# Designing a nanobody against an Actinomyces DUF4232 protein

The target, from a DUF4232 domain-containing protein of Actinomyces: MKNGDLSKDQYGEVSLGETVNVVDGVSISLGQPRIEELTGGPGEVAGSGIVVPVTLTNSSGTEISLSGFTTSASYGEGDGTPANEVPSASKRVPAKLAAGESVSVDRAFVVPAEGRKNVKVVVDLGAAYHSAVFRGAMG

The starting binder, a nanobody (VHH) of 117 residues: QVQLQESGGGLVEAGGSLRLSCLGSGLISSLHIVGWFRQAPGKEREFVASIYISSGSTNYADSVKGRFTISRDNAKNTVYLQMSSLKPEDTAVYYCAGRKLGGPFVWGQGTQVTVSS

This is the structural model for those sequences.
């Protein structure tokens, strides 16, 4: 588990199977990525990619807002190449997450086959939380 | 690398106003989010307000909603916290902090705000 103390300046990358406590009582994990051909909607960039289930768990005593929910992906070593998200293939994120509830939302990114051996996925809920950063092979 | 420096702290009477500034030494526009945090003596650092640099969307702690406003001026490379209707419980060291998406927070050194009754 990664620490949830905001007074700390650093957090690290975790493997795909780990859970990140972004603050006391709020955690993020990734489900098993799926490889898909992403067609996309108008104005979106299509291509072969991945669909990553992102699970948010609220075990705190209060409802939280998900209005700050942001995800990104990149592939390759280090900061890598940014992967375009395909919003029409991504699940709509609810505005709030009630106390004691979990939600899983699919996030779709165009990632060419050669890039899938080293994918970085970032999940961010806003400044009141640490970012969750996952790295690993996704295909 | 972005470095952040706060200014504008001081002593103010309850009910008064103060504007804090957070000046970057590198481009603040390279950050995903910038926030203000505060720490009173003997307490843990707590979130006050934040602004997403690209969209301008803001978030506030419940304790300051309606009294504090965060804003940014990218041309001046500065993020502001306008504080009004100040209360003694707002007394704290105020920190500016920001990060890139997926990166660690970069913190300023803090500025003292003291609200007298």
């Amino acid at each position: 588990m990664k620490n949830g103390d905001l007074s700390k300046d650093q957090y690290g990358e975790v493997s795909l199977g780990e859970t990140v406590n972004v603050v006391d009582g709020v955690s993020i994990s990734l489900g098993q990525p799926r490889i898909e051909e992403l067609t996309g909607g108008p104005g979106e960039v299509a291509g072969s990619g991945i669909v990553v289930p992102v699970t948010l768990t609220n075990s705190s005593g209060t409802e939280i807002s998900l209005s700050g929910f942001t995800t990104s992906a990149s592939y390759g070593e280090g900061d890598g190449t940014p992967a375009n998200e395909v919003p029409s293939a991504s699940k709509r994120v609810p505005a709030k997450l009630a106390a004691g509830e979990s939600v899983s939302v699919d996030r779709a990114f165009v990632v060419p086959a050669e890039g899938r051996k080293n994918v970085k996925v970032v999940v961010d809920l806003g400044a009141a939380y640490h970012s969750a950063v996952f790295r690993g092979a996704m295909g | 690398q972005v470095q952040l420096q706060e200014s504008g702290g001081g002593l103010v009477e309850a009910g008064g106003s103060l504007r804090l500034s957070c000046l970057g030494s590198g481009l603040i526009s390279s950050l995903h989010i910038v926030g203000w945090f505060r720490q009173a003596p003997g307490k843990e650092r707590e979130f006050v307000a934040s602004i997403y640099i690209s969209s301008g969307s803001t978030n506030y702690a419940d304790s300051v909603k309606g009294r504090f406003t965060i804003s940014r001026d990218n041309a001046k490379n500065t993020v502001y916290l306008q504080m009004s209707s100040l209360k003694p419980e707002d007394t704290a060291v105020y920190y500016c902090a920001g990060r890139k998406l997926g990166g660690p927070f970069v913190w300023g050194q803090g500025t003292q705000v003291t609200v007298s009754s």

The site combined target strand residues, including Thr70, Val122 and Asp124, with loops around Leu6, Gly68 and the stretch from Gly126 to Ser131. The nanobody met this surface with its three variable loops (CDR1, CDR2 and CDR3) and with aromatic residues of its framework. Numbering is sequential along each chain and follows no antibody scheme.

All structures and outcomes here were computed, and none was confirmed by experiment. Each variant was built on, and compared with, the best design so far, called the template.

## 1. Ser54 to Arg

With Ser54 changed to Arg, the binder was predicted to bind far more weakly than the template. Ser54, in CDR2, had no stable contact with the target, yet the variant could not be placed reliably on it. The contacts did not explain this loss, and the starting design stayed the template.

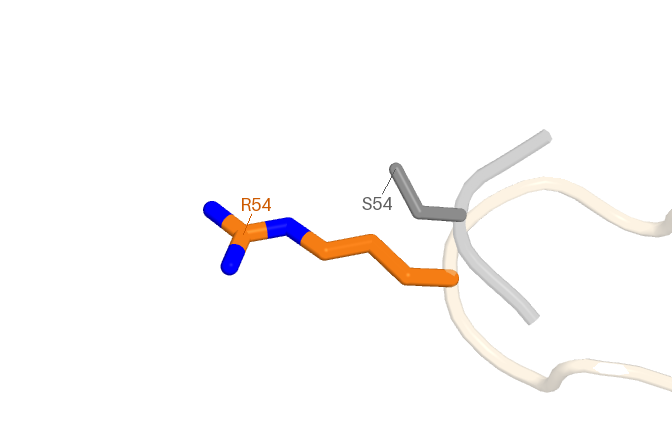
Ser54 to Arg, with the old side chain in gray and the new in orange; target residues, blue in these close-ups, are here too distant to be drawn. Here and below, any dashes link polar atoms that lie close in one sampled model; the discussion ignores those that don't recur across predictions.

## 2. Ser50 to Thr

The Ser50 to Thr change seemed to hurt predicted binding badly. This CDR2 serine grazed the target's Ala127, whereas threonine left no dependable binding arrangement. Threonine keeps the hydroxyl but adds a methyl group near the backbone, so the position may have lacked room for a branch. Serine stayed.

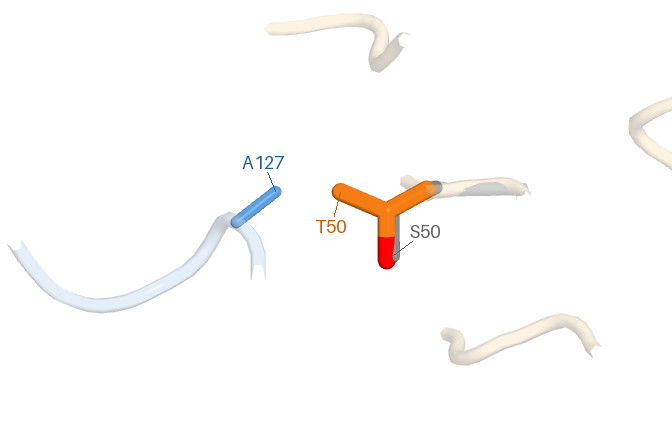
Ser50 to Thr, overlaid on the template's pose, beside target Ala127.

## 3. Phe105 to Lys

Introducing Phe105 to Lys was expected to make binding much weaker. The CDR3 phenylalanine rested against the target's Ala127, and with lysine the complex became uncertain. A flexible, charged side chain was probably a poor substitute for a ring covering a nonpolar methyl group. The replacement was dropped.

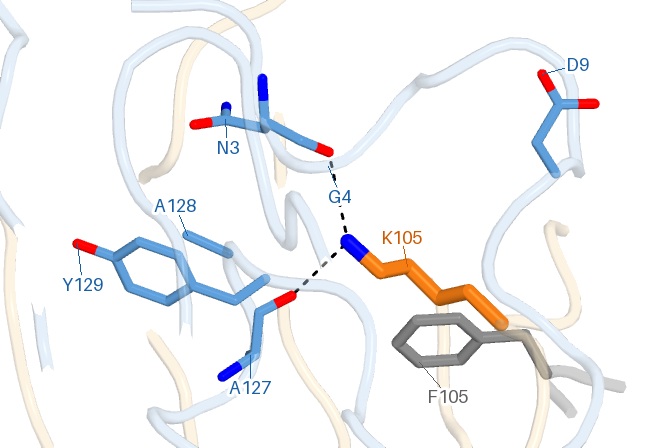
Phe105 to Lys, with target residues including Asp9, Ala127, Ala128 and Tyr129.

## 4. Arg99 to Lys

The Arg99 to Lys variant looked, in the prediction, like a better binder than the template. In CDR3, arginine formed a salt bridge with the target's Asp124 and hydrogen bonds to Ser131 and the backbone of Gly126 and Tyr129. Lysine, also long and positive, kept all but the Ser131 bond.

Elsewhere, binder Phe105 gained packing against target Leu6, Tyr129 and His130, while binder Gly102 lost its backbone hydrogen bond to target Tyr11. The added packing may have outweighed the lost bonds. This variant became the template.

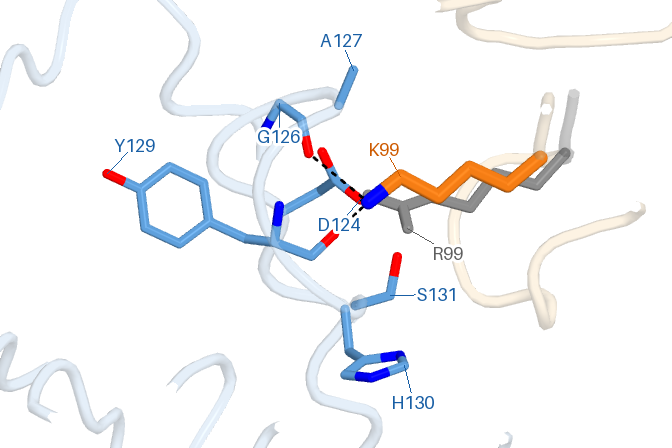
Arg99 to Lys, with target residues including Asp124, Gly126, Tyr129 and Ser131.

## 5. Tyr52 to Arg

Were the binder to take on Tyr52 to Arg, predicted binding would be about the same. In the starting design, this CDR2 tyrosine had hydrogen-bonded to the backbone of target Gly68, but in the current template it only brushed Gly68, Leu125 and Gly126. Arginine restored a bond to that backbone, perhaps offset by the cost of fixing a flexible side chain in place. Tyrosine was retained.

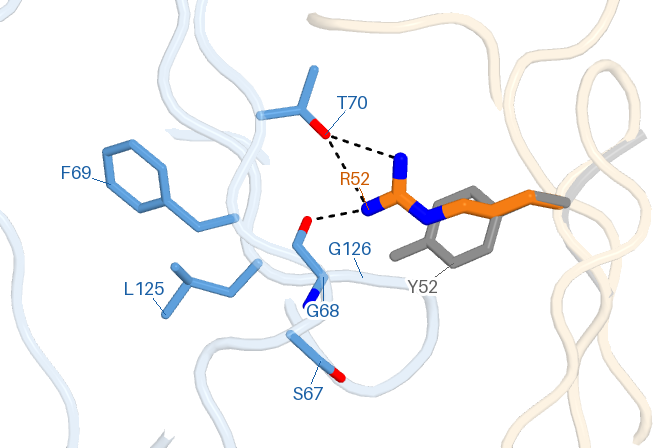
Tyr52 to Arg, with target residues including Gly68, Thr70, Leu125 and Gly126.

## 6. Ile33 to Pro

Ile33 to Pro gave a binder computed to bind far more weakly than the template. The CDR1 isoleucine lay against target Gly126 and Ala127, and the proline variant found no convincing position. Proline offers less nonpolar reach and constrains the backbone, and either could have spoiled the fit. The template was unchanged.

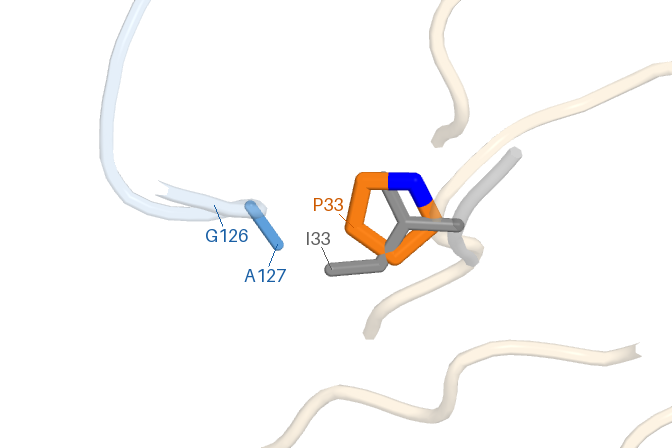
Ile33 to Pro, overlaid on the template's pose, with target Gly126 and Ala127.

## 7. Gly103 to Ser

The Gly103 to Ser change appeared to do great harm to modelled binding. This CDR3 glycine made only glancing contact with target Ser131, and with serine the binder's placement was unresolved. So slight a contact did not account for the result. The replacement was not kept.

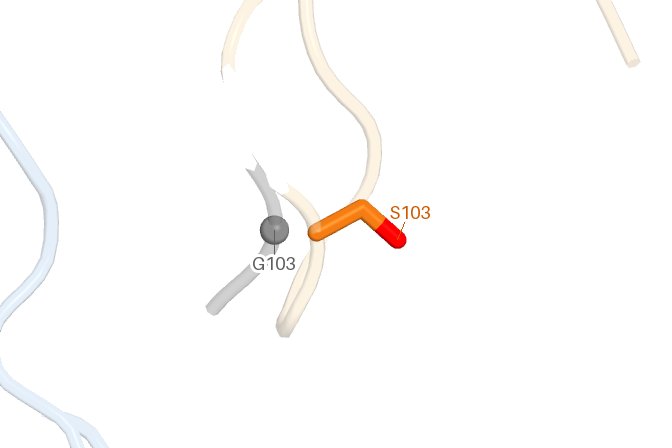
Gly103 to Ser, overlaid on the template's pose, with no target residue near enough to draw.

## 8. Ile53 to Met

Making the Ile53 to Met replacement was expected to leave binding essentially as it was. Neither side chain at this CDR2 position held a contact with the target, so exchanging one nonpolar residue for another plausibly mattered little. Isoleucine stayed.

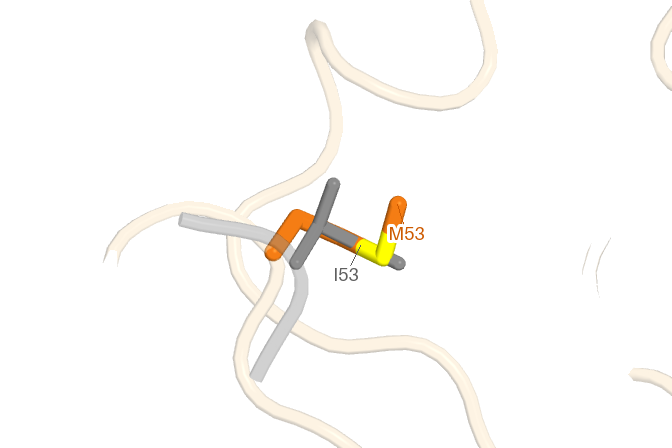
Ile53 to Met, with no target residue within drawing distance.

## 9. Tyr52 to Ile, Ser54 to Arg and Lys99 to Arg

The variant combining Tyr52 to Ile, Ser54 to Arg and Lys99 to Arg looked like a better binder than the template, as modelled. Ile52 packed against target Gly68, which tyrosine had only skimmed. Position 54 still made no lasting contact. Arg99 kept the salt bridge and backbone bonds and regained the bond to target Ser131, while binder Phe105 lost its packing against target Leu6, Tyr129 and His130.

No single replacement could be credited. Arg54 alone had been very damaging, and lysine had earlier outperformed arginine at 99, so these effects seemed to depend on context. All three replacements entered the new template.

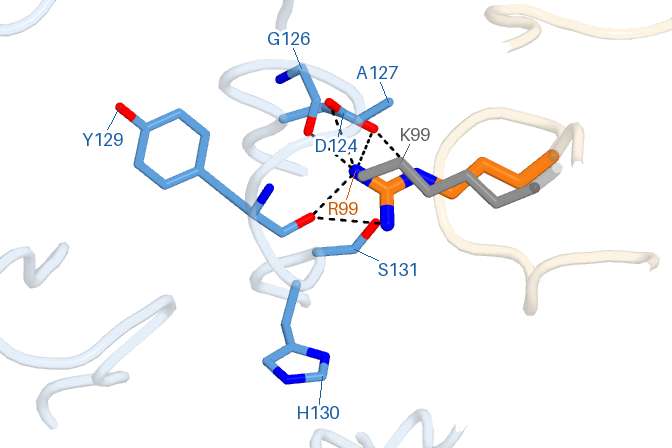
Lys99 to Arg, with target residues including Asp124, Gly126, Tyr129 and Ser131.

## 10. Ile33 to Lys

Had the binder taken on Ile33 to Lys, the predicted result would have been a large loss of binding. Isoleucine's packing against target Gly126 and Ala127 gave way to an uncertain complex. Together with the proline result, this suggested that the spot suited a substantial nonpolar side chain. Ile33 remained.

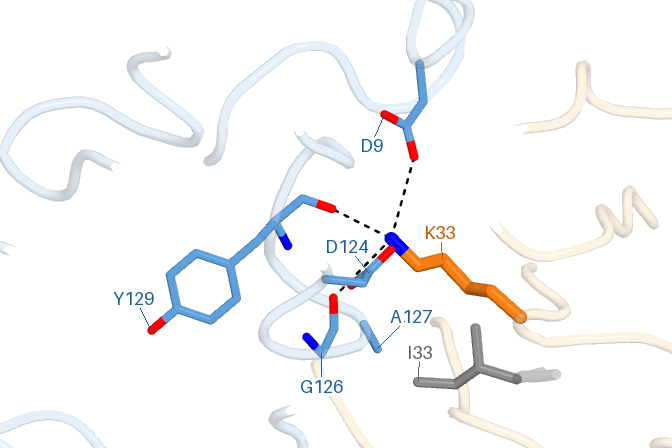
Ile33 to Lys, with target residues including Asp124, Gly126 and Ala127.

## 11. Phe105 to Pro

With Phe105 changed to Pro, the binder was predicted to bind much more weakly than the template. The ring had covered target Ala127, and without it no reliable complex emerged. Proline is nonpolar, but it may have been too short or may have bent CDR3. Phenylalanine was kept.

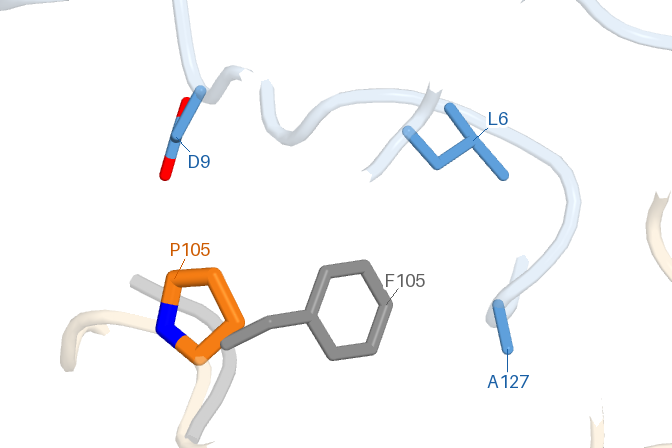
Phe105 to Pro, overlaid on the template's pose, with target Leu6, Asp9 and Ala127.

## 12. Ile52 to Leu, Leu101 to Asn and Gly102 to Glu

Together, Ile52 to Leu, Leu101 to Asn and Gly102 to Glu seemed to hurt computed binding severely. Ile52 had contacted target Gly68. In CDR3, Leu101 had lain across target Thr70, Val122 and Asp124, and Gly102 had lightly touched target Val122, Ser131 and Val133.

The variant had no well-defined placement. Asparagine may have weakened the nonpolar packing, and glutamate may have been repelled by Asp124, but no replacement was tested alone. None was carried forward.

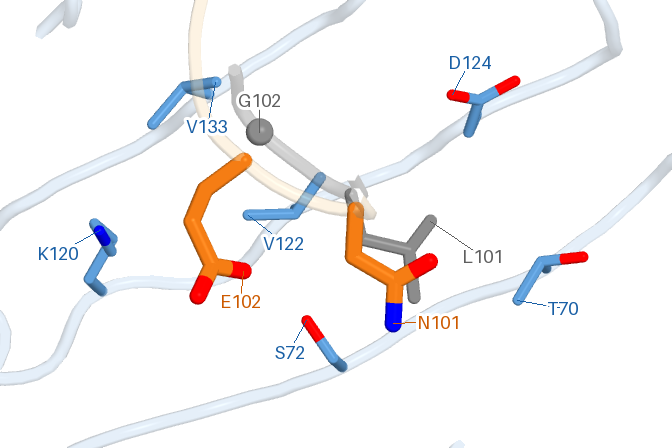
Leu101 to Asn and Gly102 to Glu, overlaid on the template's pose, with target residues including Thr70, Val122, Asp124 and Val133.

## 13. Arg99 to Ser, Gly103 to Arg and Pro104 to Met

Adding Arg99 to Ser, Gly103 to Arg and Pro104 to Met, all in CDR3, was expected to weaken binding greatly. Gly103 and Pro104 had no persistent contacts in the template, whereas Arg99 bonded to target Asp124, Gly126, Tyr129 and Ser131. The variant could not be positioned with confidence. Loss of that polar network was a likely cause, although the other replacements could have contributed. The template stood.

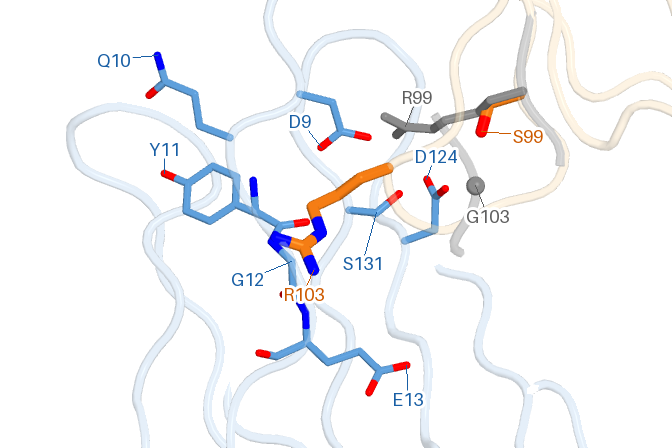
Arg99 to Ser and Gly103 to Arg, overlaid on the template's pose, with target residues including Gln10, Tyr11, Asp124 and Ser131.

## 14. Arg99 to Thr

The Arg99 to Thr variant looked like a far worse binder than the template in the prediction. Here position 99 changed alone, and that was enough to leave the complex unsettled. Short, neutral threonine cannot form a salt bridge with target Asp124 and probably could not reach the backbone of Gly126 and Tyr129. Arginine stayed.

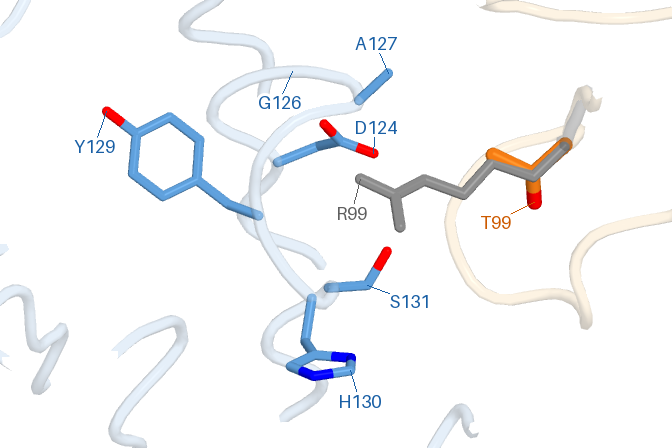
Arg99 to Thr, overlaid on the template's pose, with target residues including Asp124, Gly126, Tyr129 and Ser131.

## 15. Ser50 to Val

Were the binder to adopt Ser50 to Val, a large loss of binding would be expected. Serine had sat at the edge of target Ala127. With valine, the binder took a different pose, in which that side chain met target Thr70. Valine branches as threonine does, which again suggested crowding in the original arrangement. The replacement was discarded.

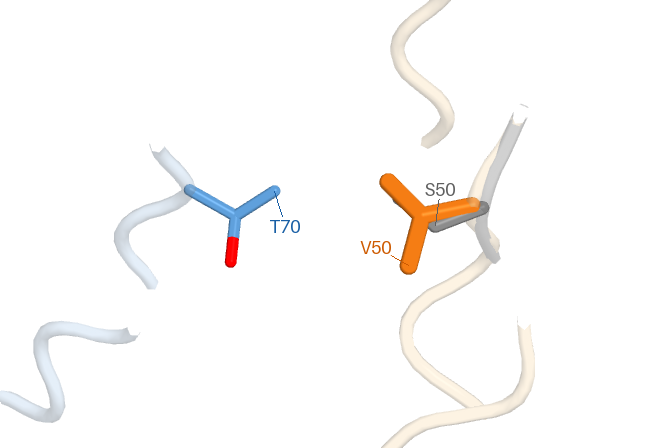
Ser50 to Val, with the old binder overlaid on the new pose, beside target Thr70.

## 16. Arg99 to His

Arg99 to His produced a binder modelled as binding far more weakly than the template. No trustworthy arrangement replaced arginine's bonds to target Asp124 and the adjoining loop. Histidine can form hydrogen bonds but is shorter and mostly uncharged at neutral pH, so it probably lacked the reach and charge shared by arginine and lysine. Arg99 was retained.

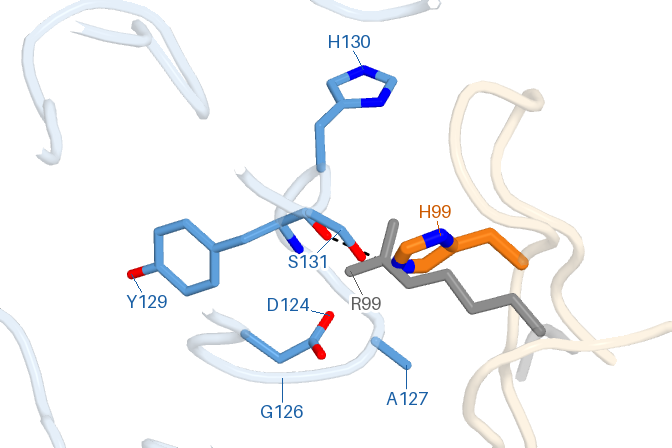
Arg99 to His, with target residues including Asp124, Gly126, Tyr129 and Ser131.

## 17. Gly103 to Leu

The Gly103 to Leu change seemed to help predicted binding. Neither residue at this CDR3 position kept a steady hold on the target, so direct contacts did not explain the gain. An effect on loop shape was possible, though it remained unclear why serine had done so badly in an earlier template. This variant became the template.

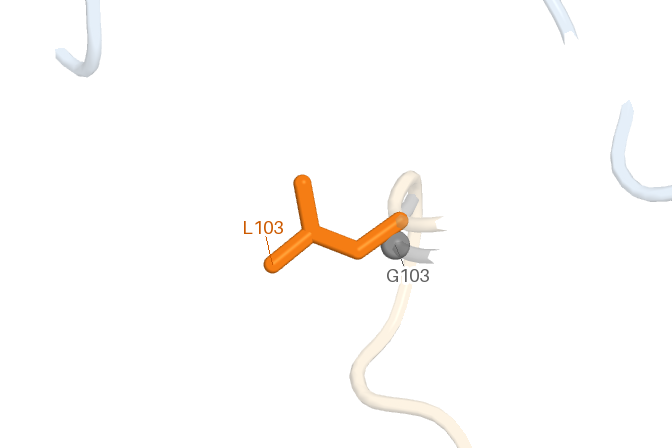
Gly103 to Leu, with no target residue close enough to appear.

## 18. Phe105 to Gly

Introducing Phe105 to Gly was predicted to make binding far weaker. Glycine removed the side chain that had pressed against target Ala127, and the binder no longer settled into a clear position. As with lysine and proline, the loss of the large ring was a plausible cause. The template was kept.

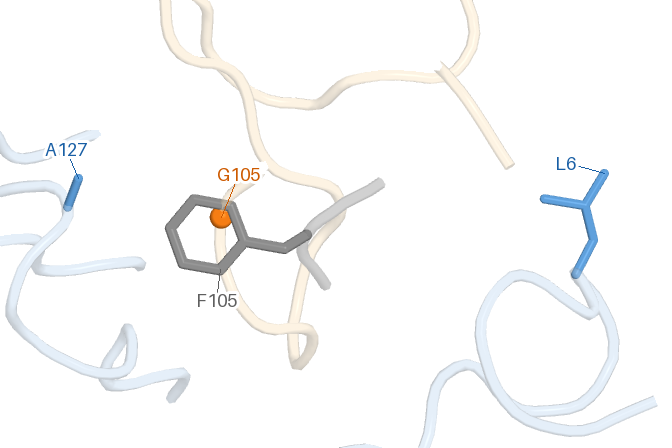
Phe105 to Gly, with target Leu6 and Ala127.

## The resulting design

The best design overall was variant 17: QVQLQESGGGLVEAGGSLRLSCLGSGLISSLHIVGWFRQAPGKEREFVASIIIRSGSTNYADSVKGRFTISRDNAKNTVYLQMSSLKPEDTAVYYCAGRKLGLPFVWGQGTQVTVSS

It differed from the start by Tyr52 to Ile, Ser54 to Arg and Gly103 to Leu, with position 99 back at arginine. It was predicted to bind far better than the starting nanobody, and its interface was modelled with confidence.

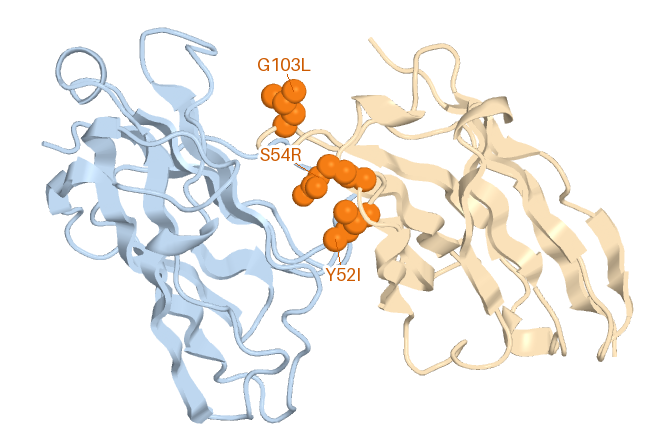
The whole final complex, with the target in pale blue, the binder in pale orange and the side chains that differ from the start as orange spheres.

## What the predictions favored

The predictions favored a long, positive side chain at binder position 99, paired with target Asp124 and bonded to the backbone of Gly126 and Tyr129. Arginine and lysine both served, whereas threonine and histidine did not.

Around that polar center, they favored nonpolar packing. Binder Ile33 covered target Gly126 and Ala127, and the ring of binder Phe105 also met Ala127. Binder Leu101 lay across target Thr70, Val122 and Asp124, and binder Ile52 met target Gly68, although neither residue's contribution was isolated. The framework aromatics Phe37, Phe47 and Trp107 between them covered target Leu6, Ser7, Ala127 and Ala128, and binder His32 met target Thr70; these four were never varied.

The replacements to avoid, by these predictions, were a shorter, neutral residue at binder position 99, proline or lysine at 33, loss of the ring at 105, and branched threonine or valine in place of the small Ser50. Positions 54 and 103 supported no simple rule: with little or no target contact, they could still alter predicted binding greatly, so replacements there had to be judged in the template at hand.